Interviewer: The target is a HEPN domain-containing protein from Morganellaceae: MELSDFLEYAKKIIADDKSEVAIRTAISRAYYSSFYHSNSLITSSFRDSDEWKSMPFGEHKKLVESLIRHQGCYDYVPKKLAASIGNRLNILKSKRHDADYNLAMKHTEMKASQVITESTKLVDLISSLQSENTTG

The starting nanobody, numbered sequentially, is: QWQLVESGGGLVQAGGSLRLSCTASGFTFSRRPFGWYRQTAGNEREWVAFIIRNGETYYADSVKGRFTISRDNAKNTVYLQMNSLKPEDTAVYYCATPRRRGGNPTAYWGQGTPVTVSS

Predicted structure:
């Protein structure tokens, strides 16, 4: 399974099903694709560090703050791009929170399409900072 | 085996220009991101410029408007055109290509080319 499979699944959901539960599910899946891709920019050593563990946040916000500050990022990651990715991920995180938990808020196909579009751009940017995996 | 080799460094007077080259061998060059970085003694390596797979370019504030990163896929070469050079640009310049290997991000680094800008 590839991390981009979440994003492709989100696109398939709203192509096939216009119910509000499907729209909310697509938003959530698109966000998680962005989250896991962004996670690859942070070193394992920093994620295991006391500095990471001591942040008074949940895991999603820790990632956002680390990217914005370029803390624990691999040194090849440009500071301006890390900050841009962190800020854009934070916006998507808020939309995912609403889709998962705010049952009174109406979610439309347009909202899902906007989230999927931004998630796609963010994933493409992150992938463009990195080569594809090789076996040899 | 793959390699990155920087060249084009040297001594130049302030206000002058240099073009650095980074030639890649032993792997597919096209559709790879590349970056230029520089380091002075006793300091951490500083990002300078980056070209991502789709050809978009990014620059550190200290070099924006003076430096240009470009690529020539036919020659497996990335360039850094450095204009209006200042003494604070003096450093060893490195190129690097980030990659993922087995799910773990890595980068391949060249050995560096020294640039000295005299006042």
């Amino acid at each position: 399974m590839e991390l981009s499979d979440f994003l492709e699944y989100a696109k398939k959901i709203i192509a096939d099903d216009k119910s509000e539960v499907a729209i909310r599910t697509a938003i959530s899946r698109a966000y998680y694709s962005s989250f896991y891709h962004s996670n690859s920019l942070i070193t394992s050593s920093f994620r295991d560090s006391d500095e990471w563990k001591s942040m008074p946040f949940g895991e999603h916000k820790k990632l956002v703050e680390s990217l914005i500050r370029h803390q624990g990022c691999y040194d090849y990651v440009p500071k301006k791009l890390a900050a841009s990715i962190g800020n854009r991920l934070n916006i998507l995180k808020s939309k995912r929170h609403d889709a998962d938990y705010n049952l009174a808020m109406k979610h439309t196909e347009m909202k899902a399409s906007q989230v999927i579009t931004e998630s796609t751009k963010l994933v493409d940017l992150i992938s463009s900072l990195q080569s594809e995996n090789t076996t040899g | 085996q793959w390699q990155l080799v920087e060249s084009g460094g040297g001594l130049v007077q302030a206000g002058g220009s240099l073009r650095l080259s980074c030639t890649a061998s032993g792997f597919t060059f096209s559709r790879r991101p590349f970056g230029w970085y520089r380091q002075t003694a006793g300091n951490e390596r500083e990002w300078v410029a980056f070209i991502i797979r789709n050809g978009e370019t990014y620059y550190a504030d200290s070099v924006k408007g003076r430096f240009t990163i470009s690529r020539d896929n036919a020659k497996n070469t990335v360039y850094l055109q450095m204009n209006s050079l200042k003494p604070e640009d003096t450093a060893v310049y490195y190129c690097a290509t980030p990659r993922r290997r087995g799910g773990n991000p890595t980068a391949y680094w060249g050995q560096g080319t020294p640039v000295t800008v005299s006042s």

Designer: Every structure and binding effect here is computed, not measured.

Interviewer: What does Y58S do in the binder's CDR2?

Designer: The starting design has no reliable pose, so Y58's partners are unknown. Computed binding goes down, with no contacts to explain why.

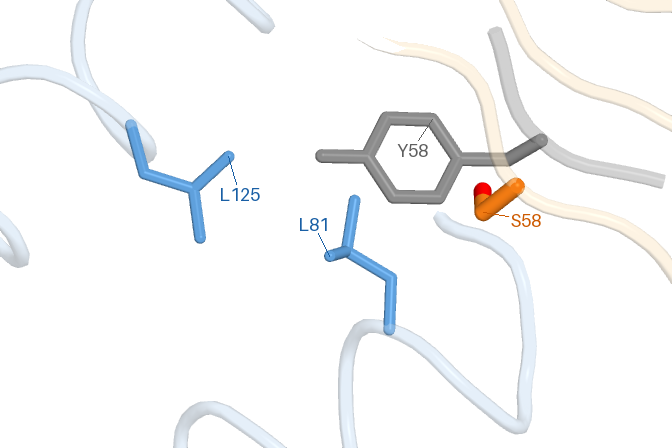
Y58S near target L81 and L125, with the old side chain gray, the new orange and target residues blue. Dashes in these pictures mark polar contacts in a single prediction; only those that persist from model to model count as bonds in the text.

Interviewer: And P98L, in CDR3?

Designer: This proline's partners are also unknown. The swap is a predicted loss, and placement stays uncertain.

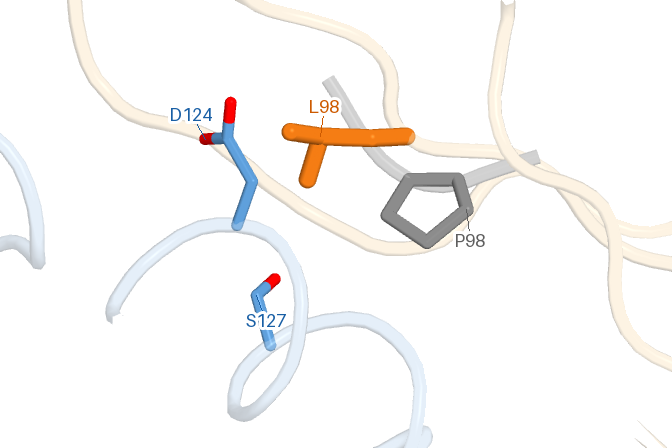
P98L near target D124 and S127, with the old binder laid onto the new pose.

Interviewer: What about P98L/R100L/R101L, which also removes two CDR3 charges?

Designer: It is a poorer predicted binder than the start. The greasier loop still finds no definite site.

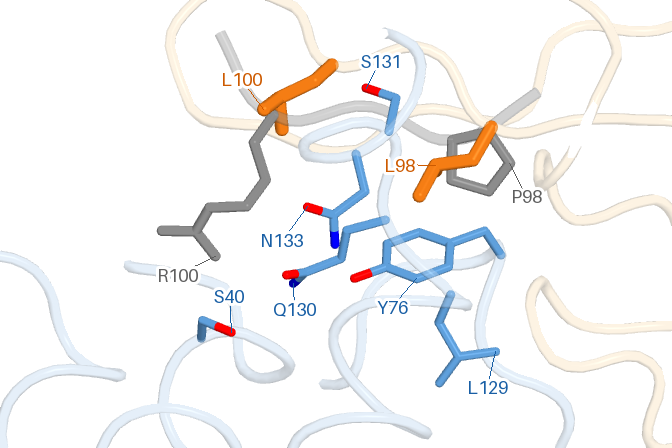
P98L/R100L with target Y76, Q130 and S131.

Interviewer: Suppose that proline becomes beta-branched, with P98I?

Designer: That is predicted to weaken binding, again without an interpretable pose. The start remains the incumbent.

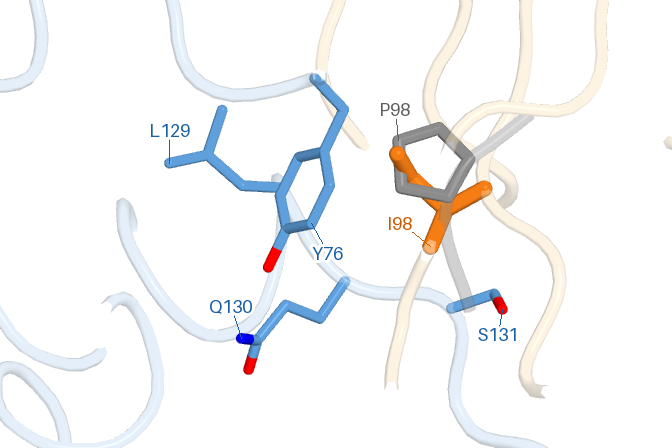
P98I with target Y76, L129 and Q130.

Interviewer: How about R32Y/I52L/R53L, across CDR1 and CDR2?

Designer: The old residues have no assignable contacts. This variant brings a large predicted gain and becomes the incumbent, with a defined pose. Binder Y32 rests on target S131, and L52 against target S128 and L129. Binder L53 meets target S128, and their backbones form a hydrogen bond. Shedding two charged arginines may let the loops settle on this uncharged patch, but no swap is isolated.

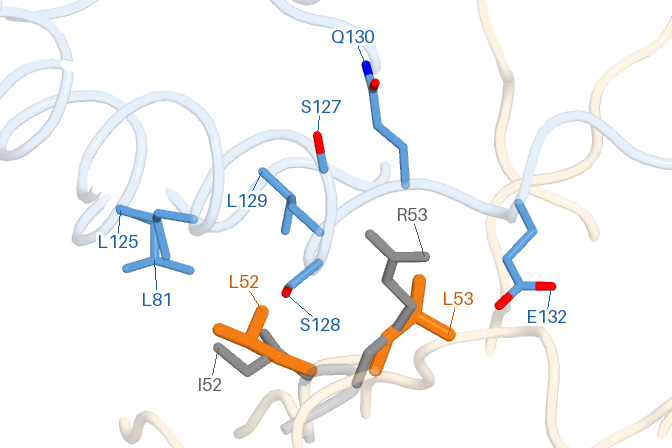
I52L/R53L with target L125, S128 and L129.

Interviewer: From there, what does R100Y do?

Designer: In CDR3, R100 only grazes target Q130, S131 and N133. Computed binding drops. The tyrosine lies against target S131, while binder N104 loses target S40 and binder P105 trades target Q130 for Y74. Binder F50 gains target Y76, but the CDR3 rearrangement may cost more than it returns.

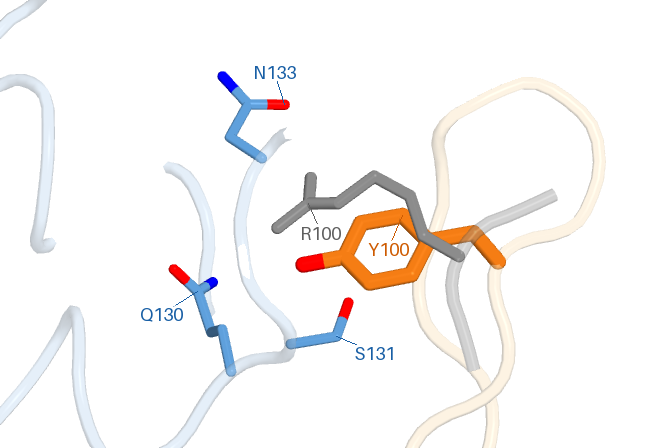
R100Y with target Q130, S131 and N133.

Interviewer: And R31N/L53R/P98L, spanning all three loops?

Designer: R31 holds target E132 through a salt bridge and a backbone hydrogen bond, L53 pairs with target S128, and P98 sits against target Y76 and Q130. The predicted loss is large, and the pose becomes unreliable. Removing the salt bridge could contribute, as could either other swap.

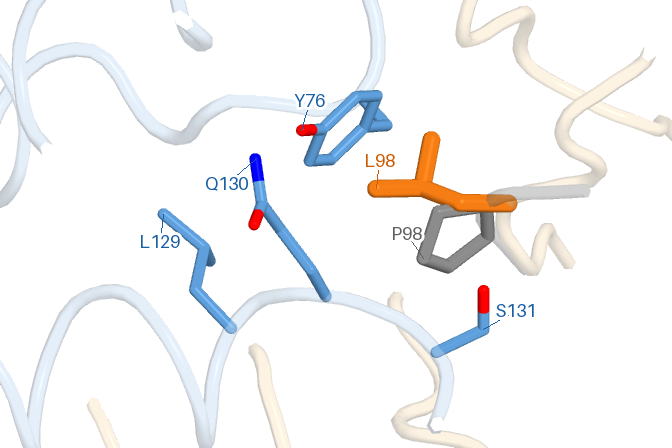
P98L near target Y76 and Q130, with the variant laid onto the earlier pose.

Interviewer: What happens with T28Y/Y32H/Y58D?

Designer: T28 in CDR1 has no consistent partner, Y32 touches target S131, and Y58 covers target L81 and L125. Computed binding falls sharply, leaving no trustworthy pose. Aspartate beside two leucines is a plausible cause, since burying charge is costly, though the effects cannot be separated.

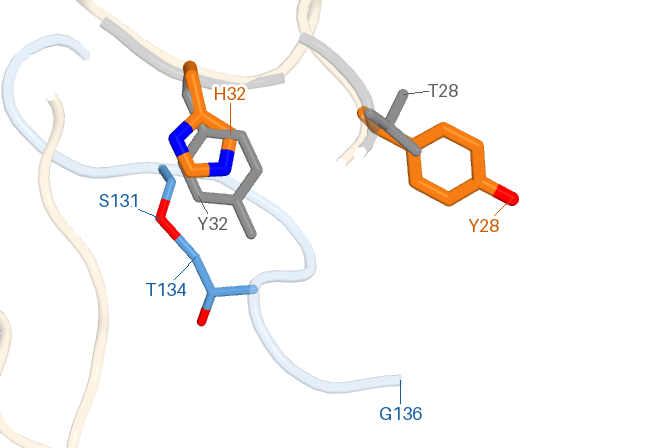
T28Y/Y32H with target S131, T134 and G136.

Interviewer: How does L53I/N54P/Y59W fare in CDR2?

Designer: L53 contacts target S128, N54 brushes it, and Y59's backbone hydrogen-bonds to target K80. Predicted binding is about unchanged, so the incumbent stays. I53 keeps the backbone bond and P54 nestles against target S128, but W59 only skims target K80, and binder R31 loses its backbone bond to target E132. Binder K64 also leaves the like-charged target K80, so gains and losses may cancel.

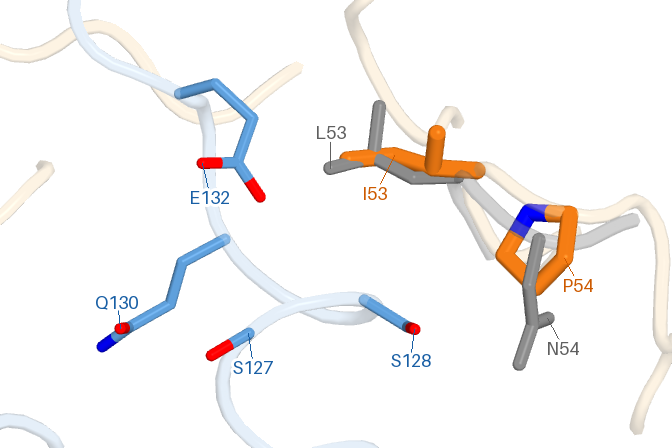
L53I/N54P with target S127 and S128.

Interviewer: And L53R/R100F/G102R?

Designer: L53 lies on target S128, while R100 and G102 in CDR3 make little or no steady contact. This is a far poorer predicted binder, with no dependable placement. Restoring arginine at 53 is a suspect, but it does not come alone.

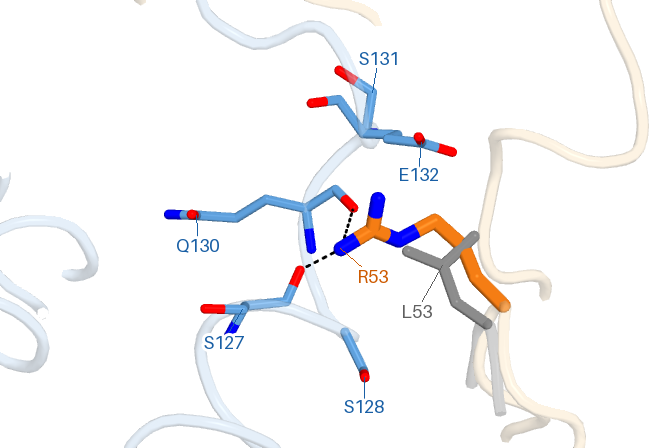
L53R with target S127, S128 and E132.

Interviewer: What of L53R/P98L/P105L?

Designer: Alongside L53, this replaces two CDR3 prolines that press against target Y76 and Q130. It is predicted to weaken binding greatly, and the pose is uncertain. Every variant restoring R53 shares that fate, though losing rigid prolines could also loosen CDR3.

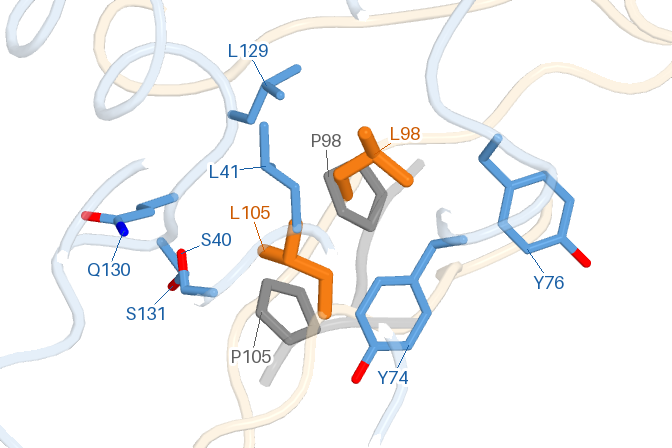
P98L/P105L with target Y74, Y76 and Q130.

Interviewer: What does Y58W do?

Designer: Y58 lies across target L81 and L125. The swap is predicted to boost binding greatly and is carried into the new incumbent. W58 meets target K80, L81 and S84, so its broader ring probably covers that helix better. Binder F50 gains target Y76, and binder N54 hydrogen-bonds to target D124 and leans on S128, although CDR3 gives up some contact with target S40 and Q130.

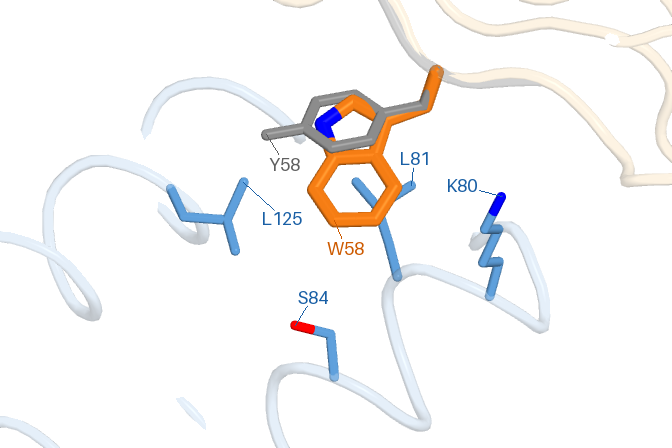
Y58W with target K80, L81, S84 and L125.

Interviewer: And F50L, also in CDR2?

Designer: F50 touches target Y76, P78 and L129. Computed binding goes down. Leucine keeps the latter two and reaches target L81, but loses Y76. Binder Y37's hydrogen bond to that tyrosine's backbone also disappears, as does binder R31's salt bridge. The aromatic ring may help seat the wider interface.

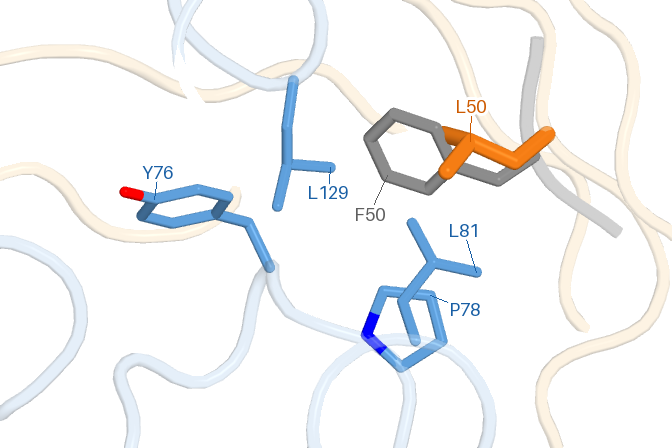
F50L with target Y76, P78, L81 and L129.

Interviewer: How about Y59H?

Designer: Y59 hydrogen-bonds to target K80 through its backbone. Predicted binding holds roughly level, and the incumbent stays. Histidine keeps that bond, which probably explains the tolerance, despite some lost CDR3 packing.

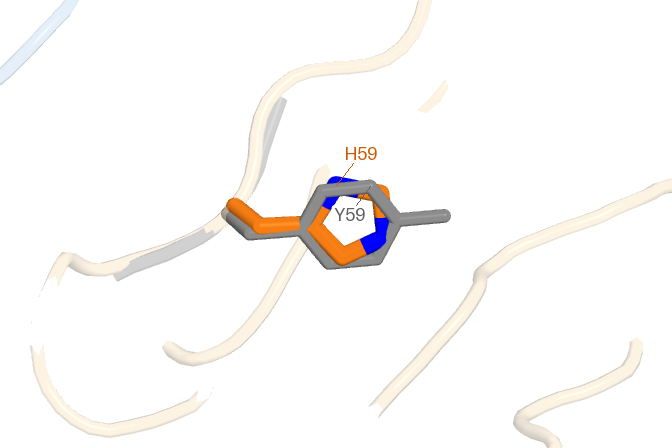
Y59H, with no target residue close enough to draw.

Interviewer: What comes of L52Y?

Designer: L52 sits against target S128 and L129. The swap is predicted to diminish binding severely, and no credible pose remains. Tyrosine may be too bulky or polar here, though there are no contacts to confirm it.

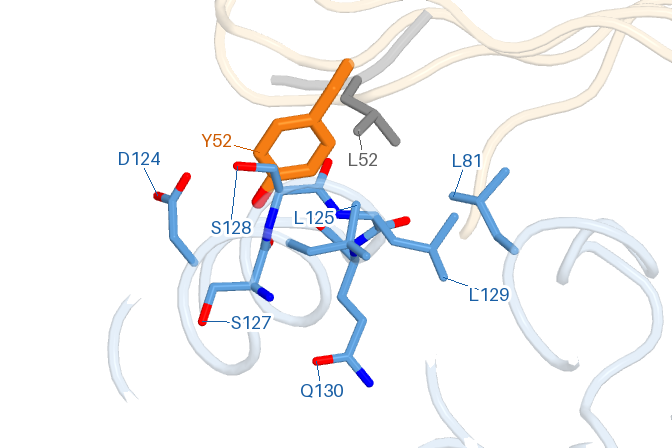
L52Y near target L125, S128 and L129, with the variant laid onto the earlier pose.

Interviewer: Which design is best overall?

Designer: R32Y/I52L/R53L/Y58W, a far better predicted binder than the start, with a confidently modelled interface: QWQLVESGGGLVQAGGSLRLSCTASGFTFSRYPFGWYRQTAGNEREWVAFILLNGETWYADSVKGRFTISRDNAKNTVYLQMNSLKPEDTAVYYCATPRRRGGNPTAYWGQGTPVTVSS

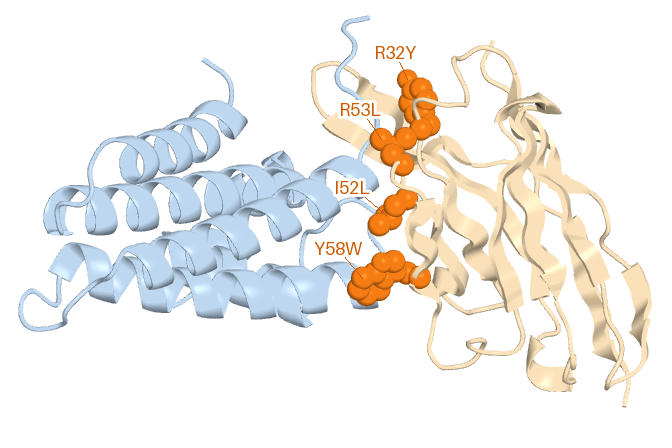
The final complex, target pale blue and binder pale orange, with side chains changed from the start as orange spheres.

Interviewer: What does this target want from a binder?

Designer: The predictions favor a hydrophobic CDR2 with carefully sized side chains: tryptophan at 58 against target K80, L81 and S84, phenylalanine at 50 between target Y76, P78 and L129, and leucine at 52 on target S128 and L129. Position 53 appears to accept leucine or isoleucine, while 59, bonding through its backbone, tolerates histidine.

Around that core, the favored design keeps binder R31 and D61 in salt bridges with target E132 and K80, and binder Y32 on target S131. Framework Y37 and W47 meet target Y76 and P78, and CDR3, including P98 and P105, covers target Y74 and Y76.

The predictions argue against serine at 58, leucine at 50, tyrosine at 52 or 100, and leucine or isoleucine at 98. Arginine at 53 and aspartate at 58 also look unfavorable, though that evidence comes only from combined swaps.